A nanobody against a VRR-NUC domain-containing protein

The surface we are looking at belongs to a VRR-NUC domain-containing protein. It spans two helices and the strand between them, and runs out to the end of the chain, mixing hydrophobic side chains with charged ones and exposed backbone. The binder covering it is a nanobody. All the structures and changes in binding here come from computation, not measurement.

The target sequence is: MALPGGKAISTVRINMAEPIIRESKVEKRCCEYAQGRGWWVSKFTAPGKKAVPDRVLIRGGIVLFIEFKRPGEEPTAQQYHRHKEMRKAGANVTWVDNFADFKNYIIAFE

The starting nanobody is: DVQLQESGGGLVQAGGSLRLSCAASGSISSFDFMGWWRQAPGKEREFVARIKSGGSTRLADSVKGRFTISIDSAENTLALQMNRLKPEDTAVYYCFAYDYNSYWGQGTQVTVSS

Here is the predicted structure of the unmutated complex.
Amino acid sequence: MALPGGKAISTVRINMAEPIIRESKVEKRCCEYAQGRGWWVSKFTAPGKKAVPDRVLIRGGIVLFIEFKRPGEEPTAQQYHRHKEMRKAGANVTWVDNFADFKNYIIAFE
Amino acid sequence: DVQLQESGGGLVQAGGSLRLSCAASGSISSFDFMGWWRQAPGKEREFVARIKSGGSTRLADSVKGRFTISIDSAENTLALQMNRLKPEDTAVYYCFAYDYNSYWGQGTQVTVSS
């Protein structure tokens, strides 16, 4: 006794696959961590200059400029050029695409 | 592109000493800083020590007084002298260098037996 069946409804994926991590989520987590460690954190803008780092962080006379990227992304050519300009002027500029590297970087400057 | 290679790891009894070295493929003087991180099984990678291009050093509280970080410009190497080793120092030790980009070595195992 076999009837042609309707569509199977048991193929719903319940896999808790790792969510796509957006740039804003990495940035938010990193900034909250730095604030919890006593860093003053703000968005950074430079009117008339494009591709500046996303954030400025200040603690104990140390000033860091940080560009946040999605996991696996690197700075664009324009960002790389701007960061190099700022570093040539003496600024501490870096980029991160994940929380673990951000923690290591912050701790190295504390 | 920069490559870092650690050496000097091994098995040592508690109270013993080891000296880690990290050879860099590019000039070591071009980095803003270099350092050592370590990772024990089941734990996150943690800071051990760093040295800035100007010679300023910083060590983690857990290793102050026991570990010394240095640069040998003639050999183009970073070193970590580890004295009075304890079982809790057991970890893979990673060389780290920074010049806007972050560079990691492959790591060297340090095992301290009681």

Numbering is sequential along each chain, not by an antibody scheme. At the start, the binder's CDR3 loop lays Tyr98 and Tyr100 against the target's strand. In CDR1, Asp32 pairs with target Arg87, and Phe33 rests on target Ala108 and Phe109. In CDR2, Arg50 and Arg58 hydrogen bond to the end of the target's last helix. The framework residues Trp37, Glu44 and Phe47 meet target Asn104, Lys103 and Ile107, respectively. Each trial makes substitutions in the best binder so far, which we will call the working design.

Trial 1 changes Arg58 to Tyr and Asp99 to Pro. For this variant, the predicted interface is far worse. Arg58 had hydrogen bonded to the backbone of target Ile107, and the backbone of Asp99 to target Arg87. The variant cannot be placed reliably on the target, and either substitution could be responsible.

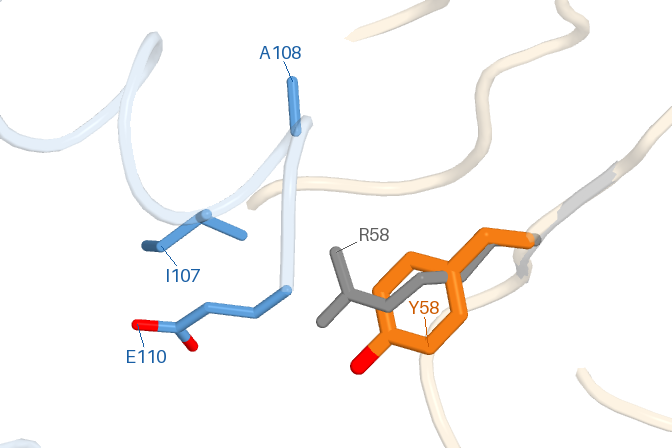
Arg58 to Tyr, laid onto the earlier pose, with the old side chain gray, the new one orange, and target Ile107, Ala108 and Glu110 blue. Dashes in these pictures mark polar contacts in a single prediction; the discussion ignores those that don't recur across predictions.

Trial 2 changes Arg58 to Ser and Tyr100 to Phe. The binder's modelled hold is much weaker. Tyr100 had nestled between the target's helix and strand, hydrogen bonding to target His83. Phenylalanine lacks its hydroxyl and serine lacks arginine's reach, but with no dependable structure these remain possible explanations.

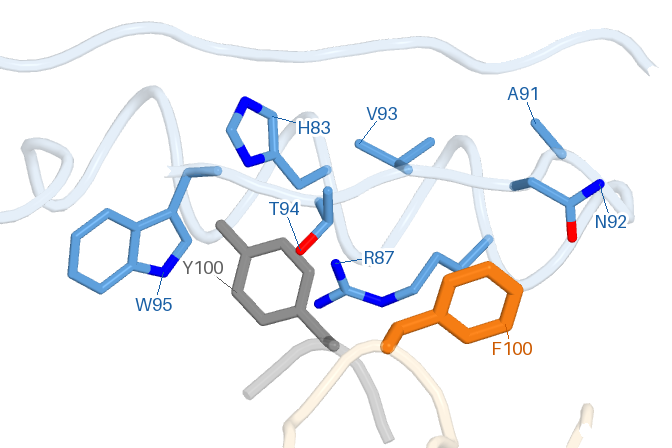
Tyr100 to Phe, near target His83, Arg87 and Trp95.

Trial 3 changes Lys52 to Phe in CDR2. This substitution is predicted to boost binding. The lysine had no lasting contact, whereas the new ring lies against target Phe109, and binder Arg50 now also leans on target Ala108. Covering an exposed aromatic side chain probably supplies the gain. Phe52 joins the working design.

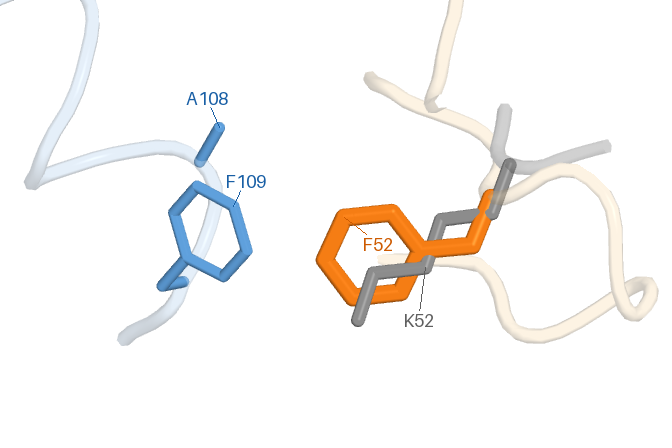
Lys52 to Phe, near target Ala108 and Phe109.

Trial 4 changes Arg58 to Tyr alone. The binder is expected to grip far more loosely than the working design. Arginine had hydrogen bonded to the backbone of target Ile107 and Glu110; with tyrosine, no convincing complex emerges. A rigid, neutral ring probably suits this acidic chain end poorly, which could also account for trial 1.

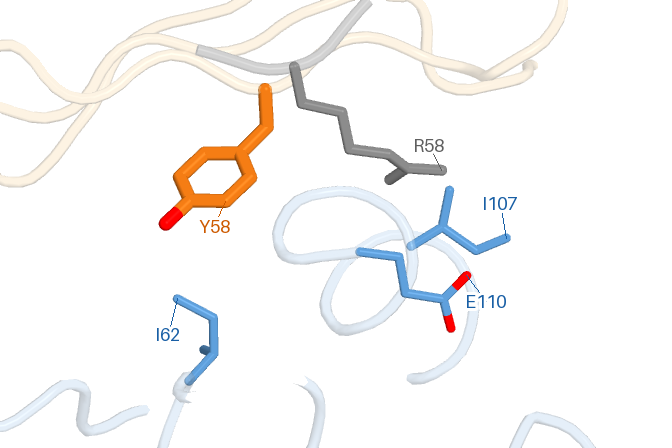
Arg58 to Tyr, near target Ile62, Ile107 and Glu110.

Trial 5 changes Arg50 to Lys and Arg58 to Tyr. Computed affinity falls sharply. Arg50 had hydrogen bonded to the backbone of target Ala108, and the new contacts are uncertain. Since Tyr58 is damaging by itself, we learn little about Lys50.

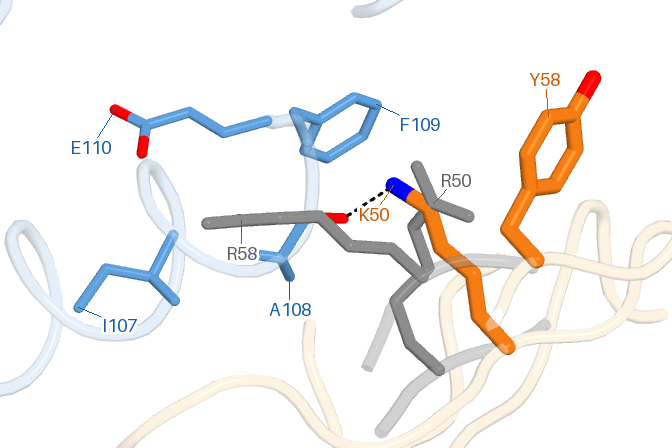
Arg50 to Lys and Arg58 to Tyr, near target Ile107 through Glu110.

Trial 6 changes Phe52 to Asn and Arg58 to Thr. The variant is predicted to perform far worse than the working design. Its position on the target is unresolved, but these small polar residues plausibly give up both the cover over target Phe109 and the bonds to the neighbouring backbone.

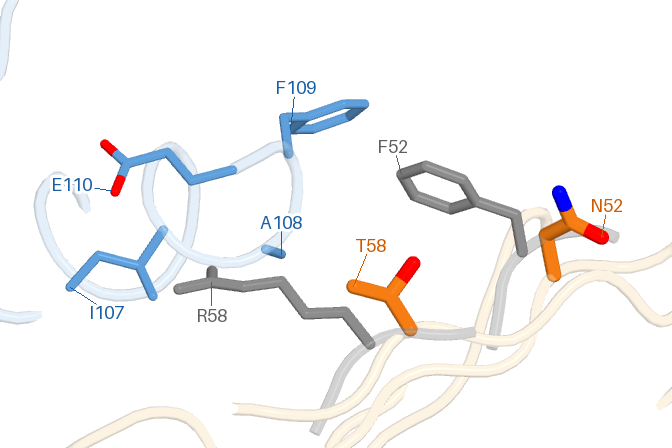
Phe52 to Asn and Arg58 to Thr, near target Ile107 through Glu110.

Trial 7 changes Arg50 to Asn, Arg58 to Tyr and Tyr98 to Ala. The modelled interface is much worse. The binder shifts, and all three positions lose their hydrogen bonds, including those from Tyr98 to target Val93 and Thr94. Asn50 still rests on target Ala108, but Tyr58 only grazes target Glu110, and Ala98 hardly reaches target Tyr105.

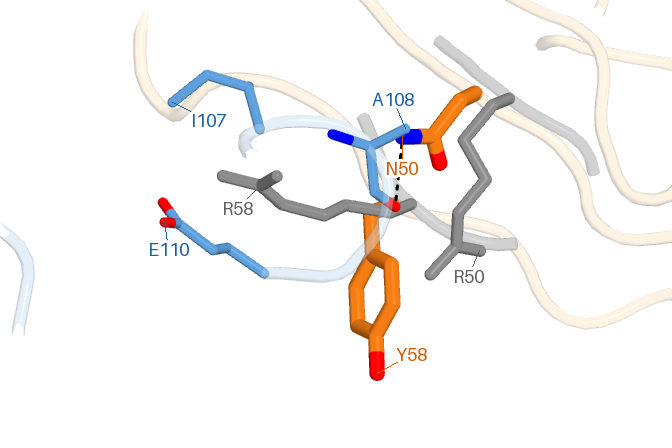
Arg50 to Asn and Arg58 to Tyr, near target Ile107, Ala108 and Glu110.

Trial 8 changes Asp32 to Tyr and Tyr100 to Ser. The predicted hold is far weaker. Position 32 loses its salt bridge to target Arg87, and serine merely brushes that arginine where Tyr100 had packed broadly. The binder moves, also breaking framework bonds to target Lys103 and Asn104.

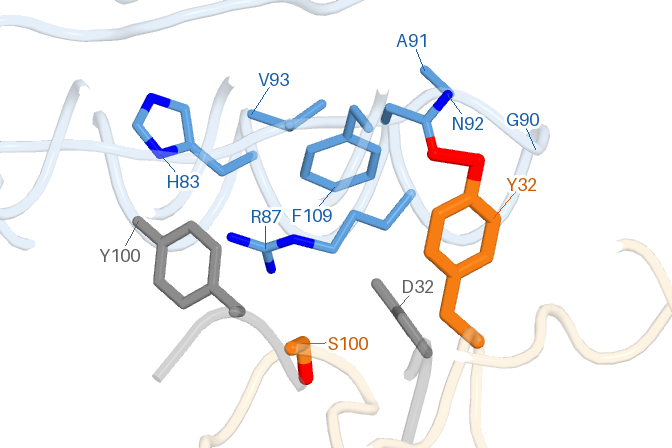
Asp32 to Tyr and Tyr100 to Ser, near target His83, Arg87 and Phe109.

Trial 9 changes Arg50 to Gly, Tyr98 to Arg and Asp99 to Gly. Together they greatly reduce predicted binding. Arg98 gains a salt bridge to target Asp101, but Gly50 lets go of target Ala108, and the shifted binder loses Phe33's contact with target Phe109 and Trp37's bond to target Asn104. The new charge pair apparently cannot cover the losses.

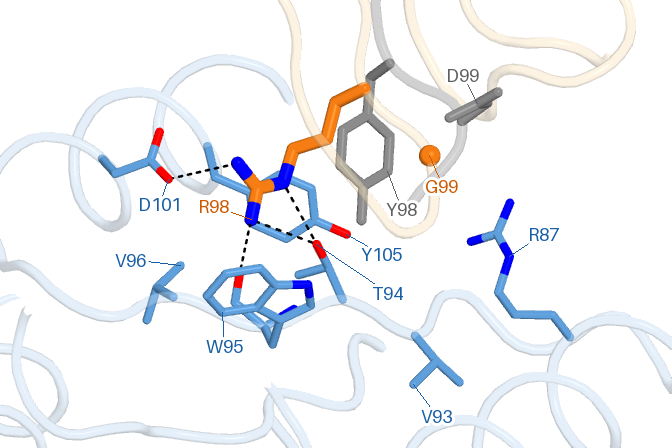
Tyr98 to Arg and Asp99 to Gly, near target Arg87, Thr94, Asp101 and Tyr105.

Trial 10 changes Phe33 to Asp and Phe52 to Leu. The binder is expected to grip much more loosely. Both rings had touched target Phe109. There is no trustworthy new structure, though putting a charge against this hydrophobic patch is likely to be costly.

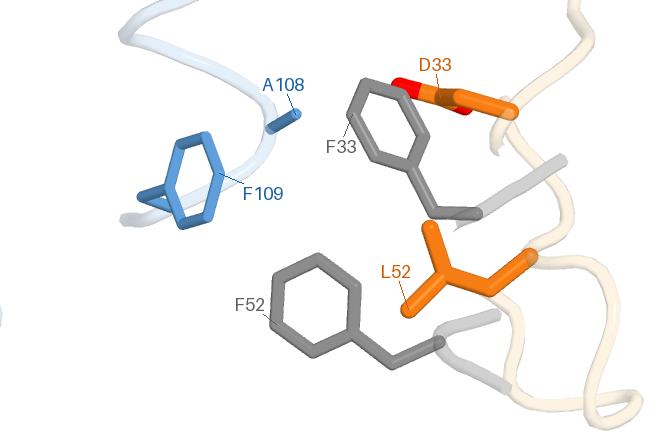
Phe33 to Asp and Phe52 to Leu, near target Ala108 and Phe109.

Trial 11 changes Phe52 to Trp, Tyr98 to Phe and Asp99 to Glu. Predicted affinity drops steeply. Each swap looks conservative, yet the binder finds no clear placement. Tryptophan may crowd target Phe109, or position 98 may miss its hydrogen bond to target Thr94; we cannot separate the effects.

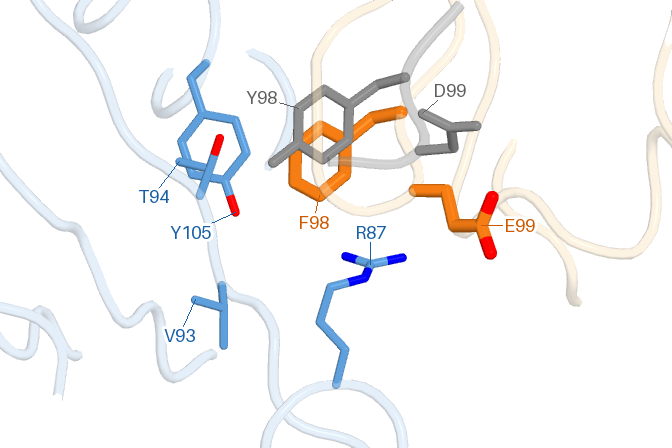
Tyr98 to Phe and Asp99 to Glu, near target Arg87, Thr94 and Tyr105.

Trial 12 changes Phe33 to Tyr, Arg50 to Met and Arg58 to Trp. As modelled, the variant performs far worse. Its contacts cannot be read with confidence, but it removes both arginines that bonded to the backbone around target Ala108, a likely cause.

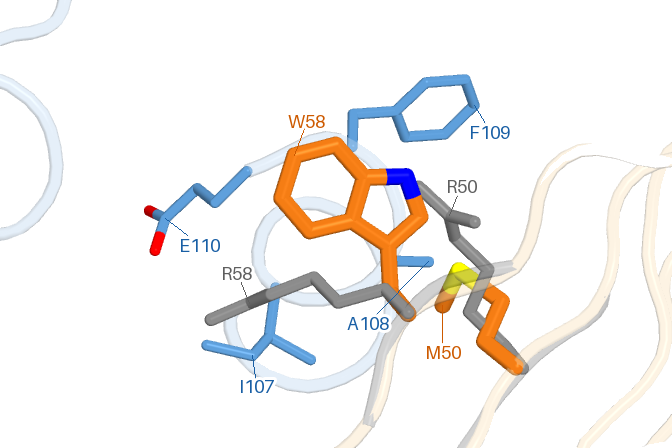
Arg50 to Met and Arg58 to Trp, laid onto the earlier pose near target Ile107 through Glu110.

Trial 13 changes Arg58 to Lys and Ser102 to Asn. The predicted interface is better. Lysine keeps the positive charge, the packing against target Ile107 and Glu110, and the bond to the latter's backbone. In CDR3, Asn102 just reaches target Asp101, where serine had no stable partner. These contacts do not clearly explain the gain, and both substitutions are carried forward.

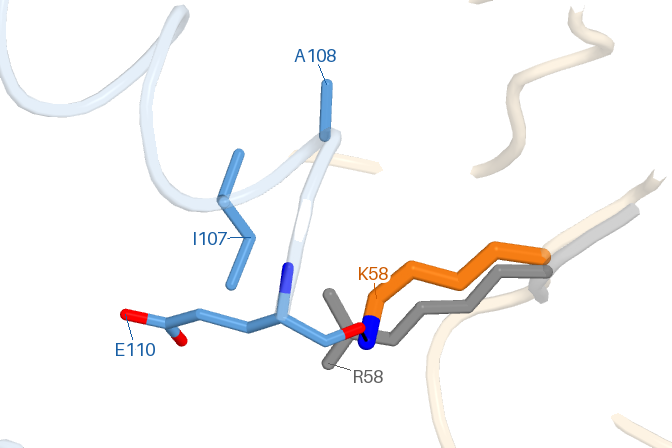
Arg58 to Lys, near target Ile107, Ala108 and Glu110.

Trial 14 changes Phe52 to Lys and Lys58 to Leu. The computed hold is much weaker. Lys52 only skims target Phe109, where the ring had packed. Leu58 still touches target Ile107 but loses the bond to target Glu110, suggesting that hydrophobic contact alone is insufficient there.

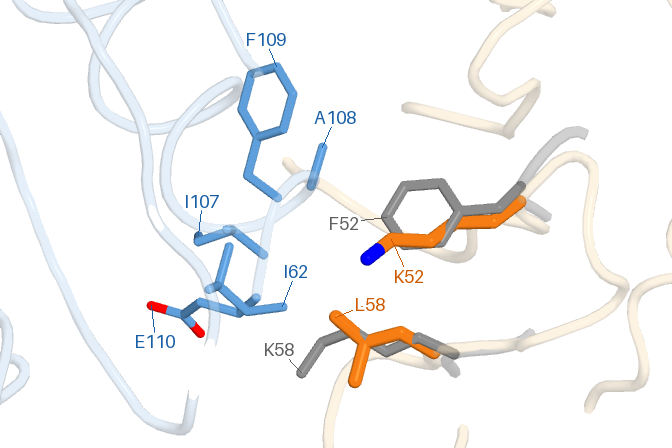
Phe52 to Lys and Lys58 to Leu, near target Ile107, Phe109 and Glu110.

Trial 15 changes Arg50 to Gln, Tyr98 to Leu and Tyr100 to Trp. The combination reduces predicted binding. In a shifted pose, Gln50 preserves the bond to target Ala108, and Trp100 packs widely and still bonds to target His83. Leu98 stays against target Tyr105 but loses the hydrogen bonds to the strand, which may be the cost.

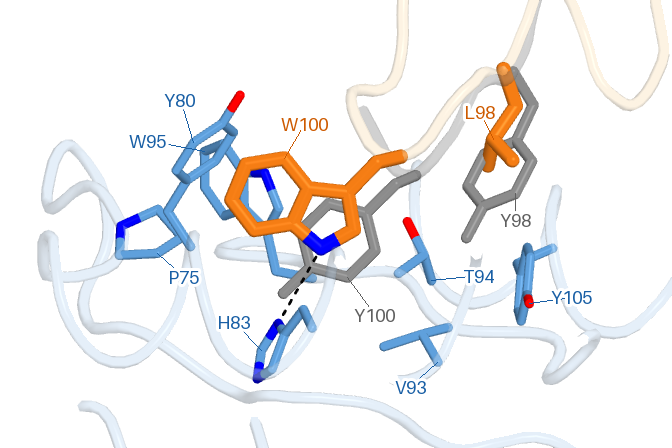
Tyr98 to Leu and Tyr100 to Trp, with the old binder laid onto the new pose, near target His83, Thr94 and Tyr105.

Trial 16 changes Ile28 to Val, Gly54 to Ser and Tyr98 to His. The binder is expected to grip more tightly than the working design. Positions 28 in CDR1 and 54 in CDR2 make no persistent contact before or after. His98 drops the bond to target Val93 but keeps the one to target Thr94 and the packing against target Tyr105. Binder Phe33 now reaches that tyrosine too, perhaps because the smaller ring leaves room. No substitution is isolated, and all three enter the working design.

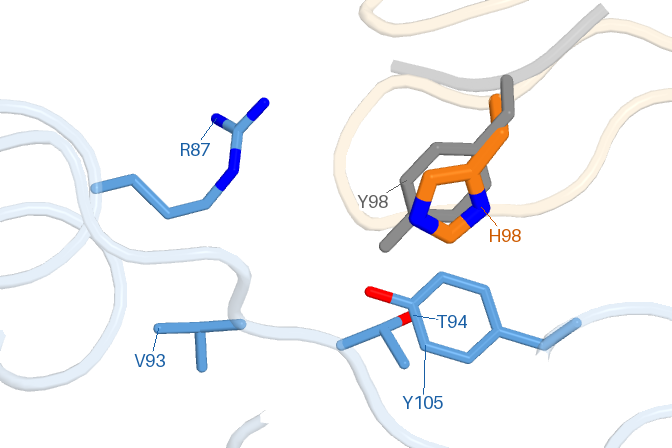
Tyr98 to His, near target Val93, Thr94 and Tyr105.

Trial 17 changes Asp99 to Glu, Tyr100 to Leu and Asn102 to Tyr. Predicted affinity decreases. Glu99 gains a salt bridge to target Arg87, and Tyr102 settles against the target's last helix. However, Leu100 loses the bond to target His83 and the packing against target Pro75, Tyr80 and Trp95. As the binder shifts, its Glu44 also parts from target Lys103. The losses seem to outweigh the additions.

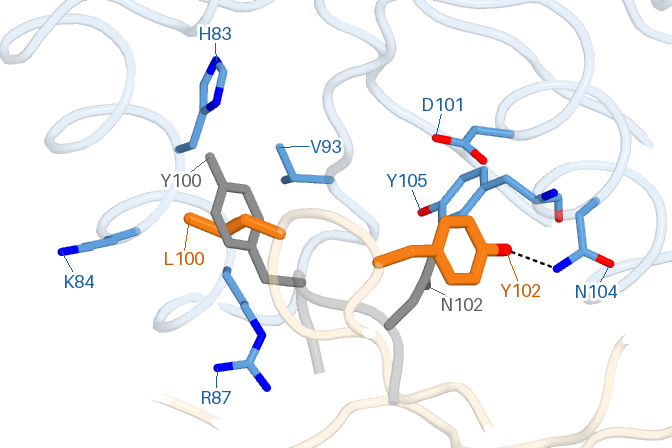
Tyr100 to Leu and Asn102 to Tyr, near target His83, Arg87, Asn104 and Tyr105.

The best design is therefore the one from trial 16, predicted to bind far better than the start, with a confidently modelled interface. It carries Ile28 to Val, Lys52 to Phe, Gly54 to Ser, Arg58 to Lys, Tyr98 to His and Ser102 to Asn.

Its sequence is: DVQLQESGGGLVQAGGSLRLSCAASGSVSSFDFMGWWRQAPGKEREFVARIFSSGSTKLADSVKGRFTISIDSAENTLALQMNRLKPEDTAVYYCFAHDYNNYWGQGTQVTVSS

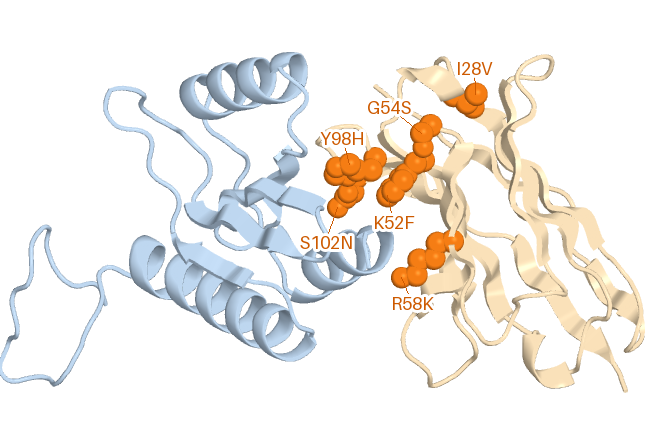
The whole final complex, with the target pale blue, the binder pale orange, and side chains that differ from the start as orange spheres.

So what does this target want? Around its Phe109, the predictions favor phenylalanines at binder positions 33 and 52. At its chain end, they favor long, positive side chains that hydrogen bond to backbone: arginine at 50, and lysine or arginine at 58. Along its strand, they favor rings that also hydrogen bond, with histidine or tyrosine at 98 and tyrosine at 100. Binder Asp32, Trp37 and Glu44 supply the surrounding polar contacts.

The clearest thing to avoid is tyrosine at 58. Less certainly, because the substitutions came in groups, the predictions disfavor other neutral residues there, a charge at 33, a side chain at 98 that cannot hydrogen bond, and loss of the ring at 100. They favor adding contacts while leaving these anchors seated.